# Side-chain swaps in a nanobody against NrdI

NrdI is a flavoprotein associated with class Ib ribonucleotide reductase. The site studied here combined nonpolar loop residues with charged side chains from neighbouring helices.

Target sequence: MLIAYDSRTGNVRRFVRKLDAESVQIDDGLTVRQPFVVVTYTTGFGEVPKKVDDFLKVNGEHLVGVAASGNRNWGQSFARSADVIAERYGVPVICKFELSGTEQDVKQFMERVEELWPAGTLS

Starting nanobody sequence: QLQLVESGGGLVQAGGSMRLSCAASGSIRADPMGWHRQAPGKQRELVAAIIGIHTKYTDSVKGRFTISRDNTKNTVYLQMNSLKVEDTAVYYCARTIMTNYGVNYYWGQGTQVTVSS

Numbering is sequential along each chain, rather than by an antibody scheme. Of the nanobody's binding loops, CDR1 initially lay near target G90 and V91, CDR2 around target H62 and W117, and CDR3 along the helix carrying target R112 and E115. All structures and binding effects, however plausible, were computed rather than measured. Every swap was made in the nanobody, on the running best, which at first was the starting design.

## H54→W and T58→V

Together, these CDR2 swaps sharply lowered predicted affinity. Binder H54 had nestled among target Q34, P35, H62 and W117, hydrogen-bonding to H62, whereas binder T58 had no lasting contact. The variant could not be placed reliably and was dropped. Tryptophan may have been too bulky, but its effect was not isolated.

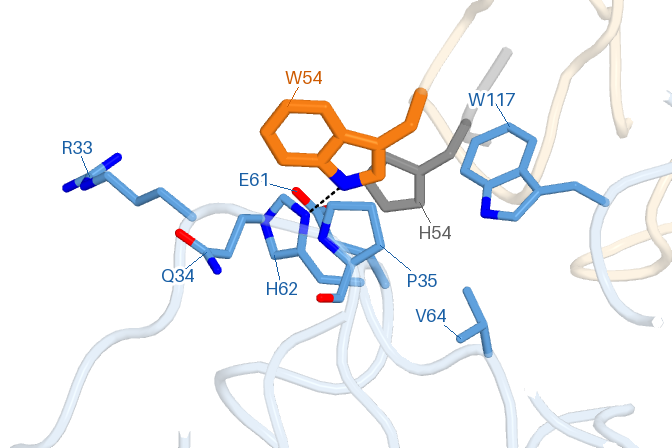
H54→W near target Q34, P35, H62 and W117, with the old side chain gray, the new one orange and target residues blue. Throughout, dashed lines are the polar contacts of just the one model drawn; the text follows the consensus of the predictions, so the two can differ.

## H54→F and K56→L

The verdict on this CDR2 pair was strongly destabilizing for modelled binding. Phenylalanine could not supply histidine's hydrogen bond to target H62, and leucine replaced a long, charged side chain that had rested against target W117. No dependable binding geometry emerged, and either loss might have mattered.

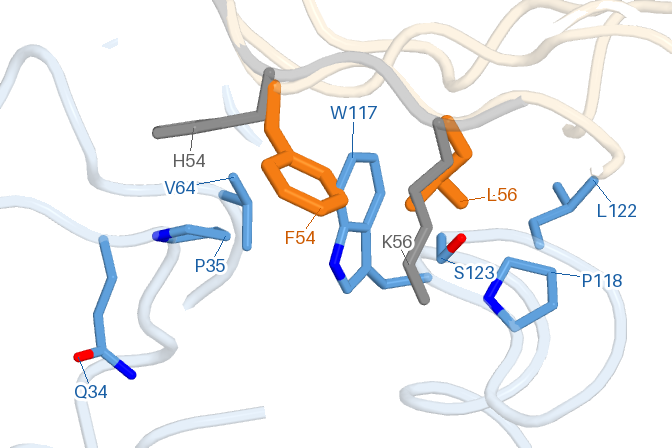
H54→F and K56→L, laid onto the earlier design's pose, near target Q34, P35 and W117.

## I53→V and M98→G

Next to the running best, this variant was predicted to bind far worse. Binder I53 in CDR2 had touched target E61, while binder M98 in CDR3 had lain among target P92, R112, E115 and L116. Both swaps removed nonpolar surface, a plausible cost, although the resulting complex was too uncertain to inspect.

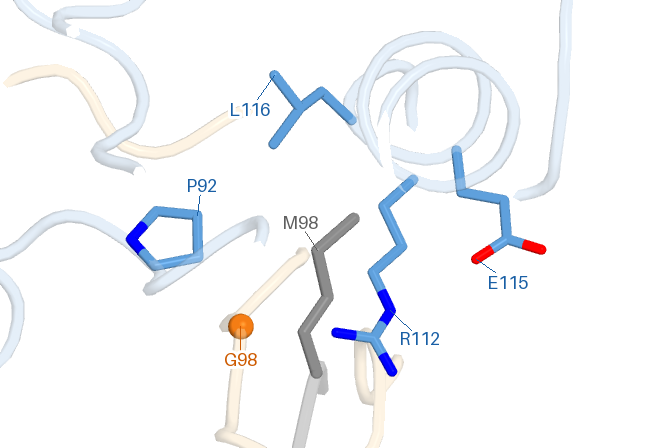
M98→G beside target P92, R112, E115 and L116.

## A30→S and H54→F

These swaps greatly reduced expected affinity. Serine put a hydroxyl where binder A30, in CDR1, had met the nonpolar target V91, and phenylalanine again removed the group that bonded to target H62. Either could have been unfavorable, and the variant had no trustworthy placement.

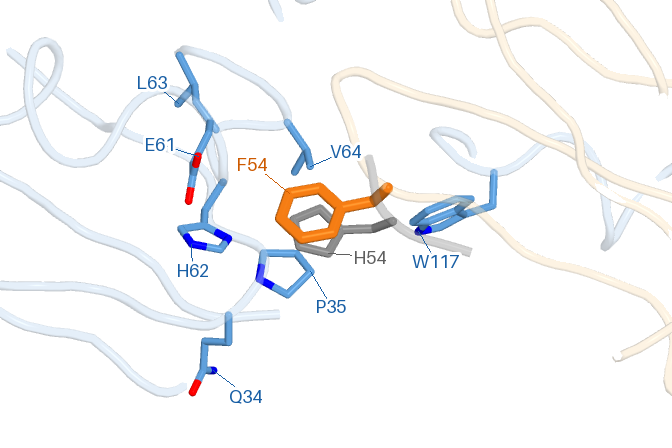
H54→F among target Q34, P35, H62 and W117.

## K56→Y and T99→D

This pair was judged severely destabilizing for predicted binding, leaving the starting design as the running best. Binder K56 had leaned on target W117, and the backbone of binder T99, in CDR3, had hydrogen-bonded to target R112. Aspartate might seem a natural partner for that arginine, but no credible complex emerged to support the pairing.

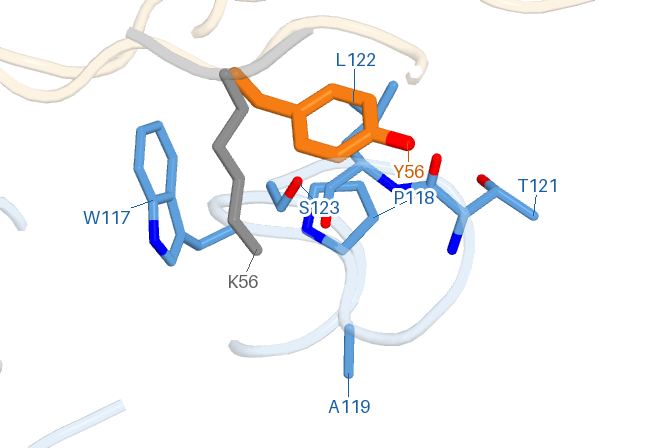
K56→Y, laid onto the earlier design's pose, near target W117, P118, L122 and S123.

## M98→I and T99→N

Compared with the running best, this CDR3 variant bound far better in the model. Binder I98 retained methionine's partners, target P92, R112, E115 and L116. Binder N99 lost threonine's backbone bond and only grazed target V93, I94 and R112.

The new contacts appeared next door. Binder N100 formed a backbone-to-backbone hydrogen bond with target V93, and both touched target K96 and bonded to its backbone. The swaps may therefore have reseated the loop, though neither could be credited alone. Both were carried forward.

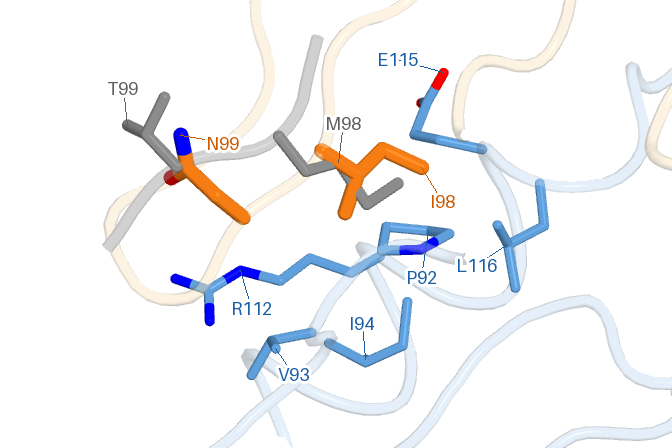
M98→I and T99→N beside target P92, V93, I94, R112, E115 and L116.

## I50→L and Y57→F

These CDR2 swaps cut predicted affinity steeply and were discarded. Binder I50 had only brushed target W117, and binder Y57 had bonded to target S123 through backbone atoms, which phenylalanine also has. The variant's position was unresolved, and the old contacts did not explain so large a loss.

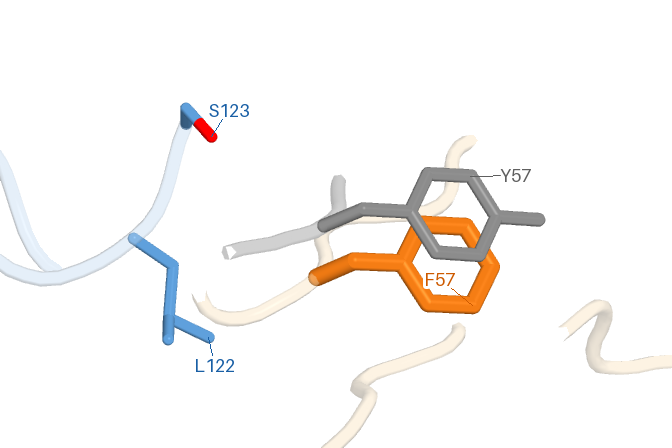
Y57→F near target L122 and S123.

## G102→S

The computed verdict on this CDR3 swap was stabilizing for binding. Serine, like glycine, hardly touched target R112. Nearby, however, the backbone bond to that arginine passed from binder N100 to binder N99, and N100 gained contact with target C95 and a backbone hydrogen bond to target Q108. Serine is less flexible than glycine and may have steadied a useful loop shape. This variant became the running best.

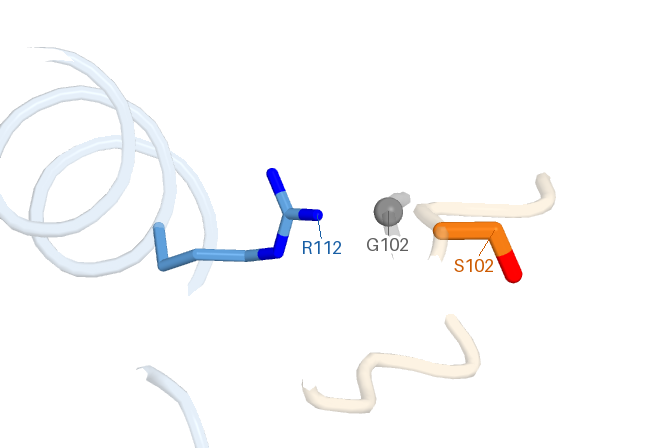
G102→S beside target R112.

## I51→L and Y57→N

Next to the running best, this CDR2 variant was expected to bind about equally well. Binder L51 met the same target V64, L116 and W117, and binder N57 preserved the backbone bond to target S123. An aromatic ring at binder position 57 thus appeared dispensable, at least in this pairing. Neither swap was retained.

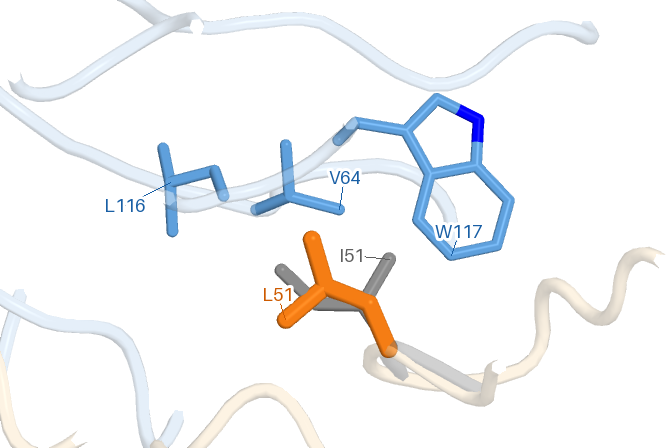
I51→L against target V64, L116 and W117.

## I53→V and S102→V

Introducing these two valines lowered modelled affinity drastically. One shortened the CDR2 side chain touching target E61, and the other added branching in CDR3, where serine had skimmed target R112. Poorer packing or a disturbed loop could have contributed, but no reliable structure was obtained.

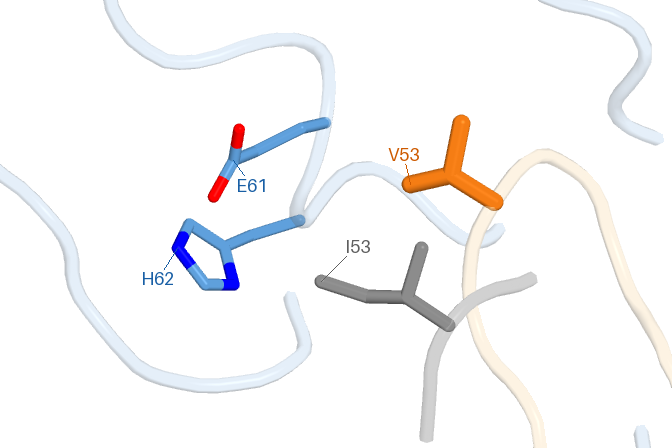
I53→V near target E61 and H62.

## K56→R

This CDR2 swap was essentially neutral for predicted binding. In the running best, binder K56 lay along target W117, L122 and S123 and hydrogen-bonded to the backbone of target P118. Arginine, also long and positively charged, preserved all of this and added packing against that proline. The running best kept its lysine.

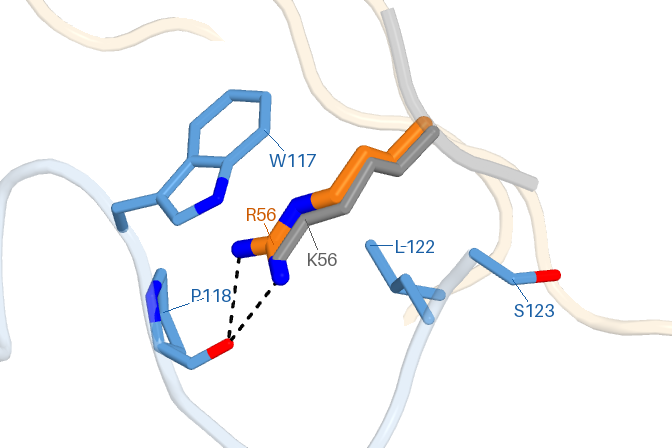
K56→R alongside target W117, P118, L122 and S123.

## K56→I and N100→P

Set against the running best, this variant was computed to bind much worse. Binder I56 could not hydrogen-bond to target P118, and the bond between binder Y57 and target S123 disappeared. In CDR3, proline, which lacks a backbone NH, still touched target V93 and K96 but lost the hydrogen bonds to both. New contacts from binder R29 to target E87 and from binder I98 to target I94 evidently did not compensate.

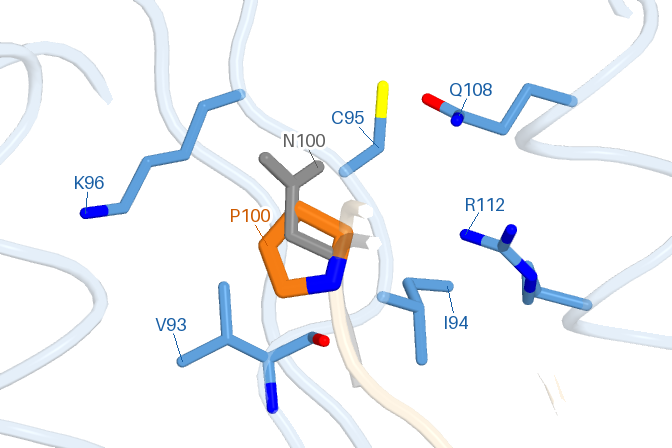
N100→P near target V93, C95, K96, Q108 and R112.

## I53→V

On its own, this CDR2 swap lowered predicted affinity and was set aside. Valine still touched target E61, so the contacts offered no clear cause, though a smaller side chain may have fitted less snugly. The loss was milder than with S102→V included, suggesting that the CDR3 valine had added its own cost.

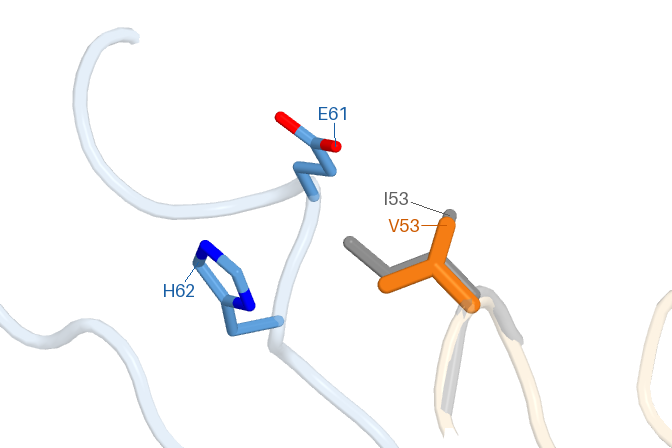
I53→V beside target E61 and H62.

## H54→F

Taken alone, this CDR2 swap was destabilizing for modelled binding. Phenylalanine kept histidine's neighbours and also reached target V64, but the hydrogen bond to target H62 vanished, as did the contact between binder N100 and target C95. Extra nonpolar contact seemed a poor exchange for that polar bond, and histidine stayed.

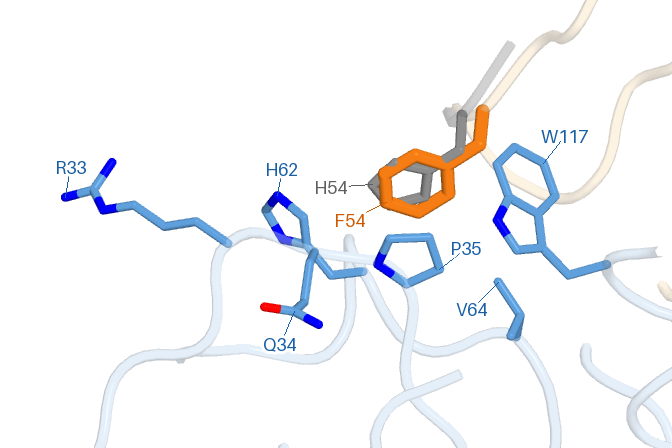
H54→F among target Q34, P35, H62, V64 and W117.

## K56→I

Relative to the running best, this variant was predicted to bind far more weakly. It found no convincing placement, and isoleucine lacked the reach and the donor group with which lysine had bonded to target P118. Leucine and tyrosine here had also featured in poor variants, whereas arginine was tolerated, suggesting a preference for a long, cationic donor. Because K56→I sufficed for a large loss, the separate cost of N100→P remained unknown.

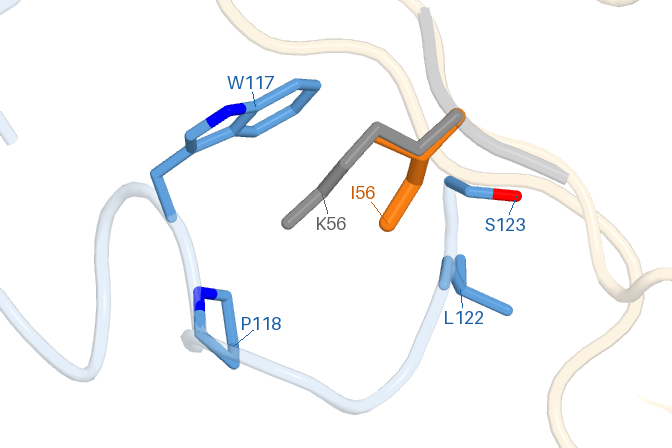
K56→I, laid onto the earlier design's pose, near target W117, P118, L122 and S123.

## I51→V and K56→R

Together, these CDR2 swaps raised predicted affinity. Binder V51 kept target V64 and W117 but gave up target L116, while binder R56 again added packing against target P118 and retained the bond to its backbone. Since K56→R alone had been neutral, the gain pointed to valine, at least in arginine's company. The contacts did not reveal why a smaller residue helped. Both swaps were kept.

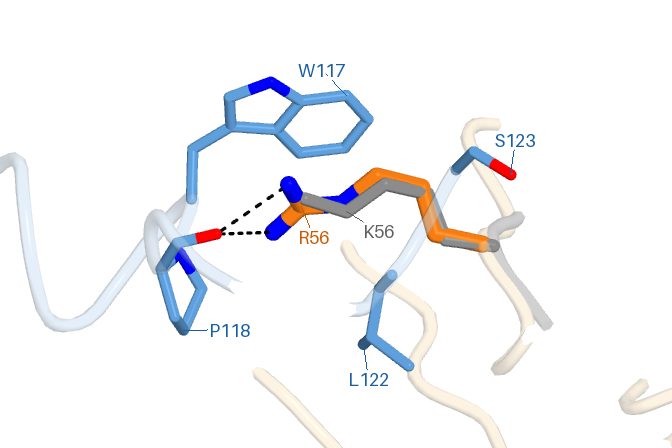
K56→R against target W117, P118, L122 and S123.

## What the predictions favored against NrdI

The best design overall carried I51→V, K56→R, M98→I, T99→N and G102→S. It was predicted to bind far better than the start, with a confidently modelled interface.

Final nanobody sequence: QLQLVESGGGLVQAGGSMRLSCAASGSIRADPMGWHRQAPGKQRELVAAIVGIHTRYTDSVKGRFTISRDNTKNTVYLQMNSLKVEDTAVYYCARTIINNYSVNYYWGQGTQVTVSS

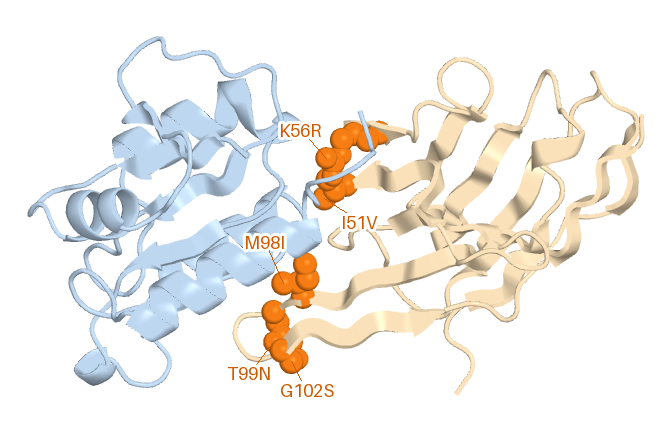
The whole final complex, with the target pale blue, the binder pale orange and side chains that differ from the start as orange spheres.

In the binder's CDR2, the predictions favored three kinds of side chain around target W117: a compact aliphatic residue at 51, a histidine at 54 that could bond to target H62, and lysine or arginine at 56 to reach the backbone of target P118. Isoleucine was preferred to valine at binder position 53, while position 57 engaged target S123 through its backbone.

In the binder's CDR3, they favored nonpolar I98, against target P92 and L116, together with N99, and serine over glycine or apparently valine at 102. That combination seemed to position binder N100 for hydrogen bonds with target V93, K96 and Q108.

They disfavored larger aromatic rings at binder position 54, uncharged hydrophobic residues at 56 and shortening at 53. Glycine at 98, proline at 100 and the conservative-looking I50→L and Y57→F also warranted caution, although each was tested only as part of a pair.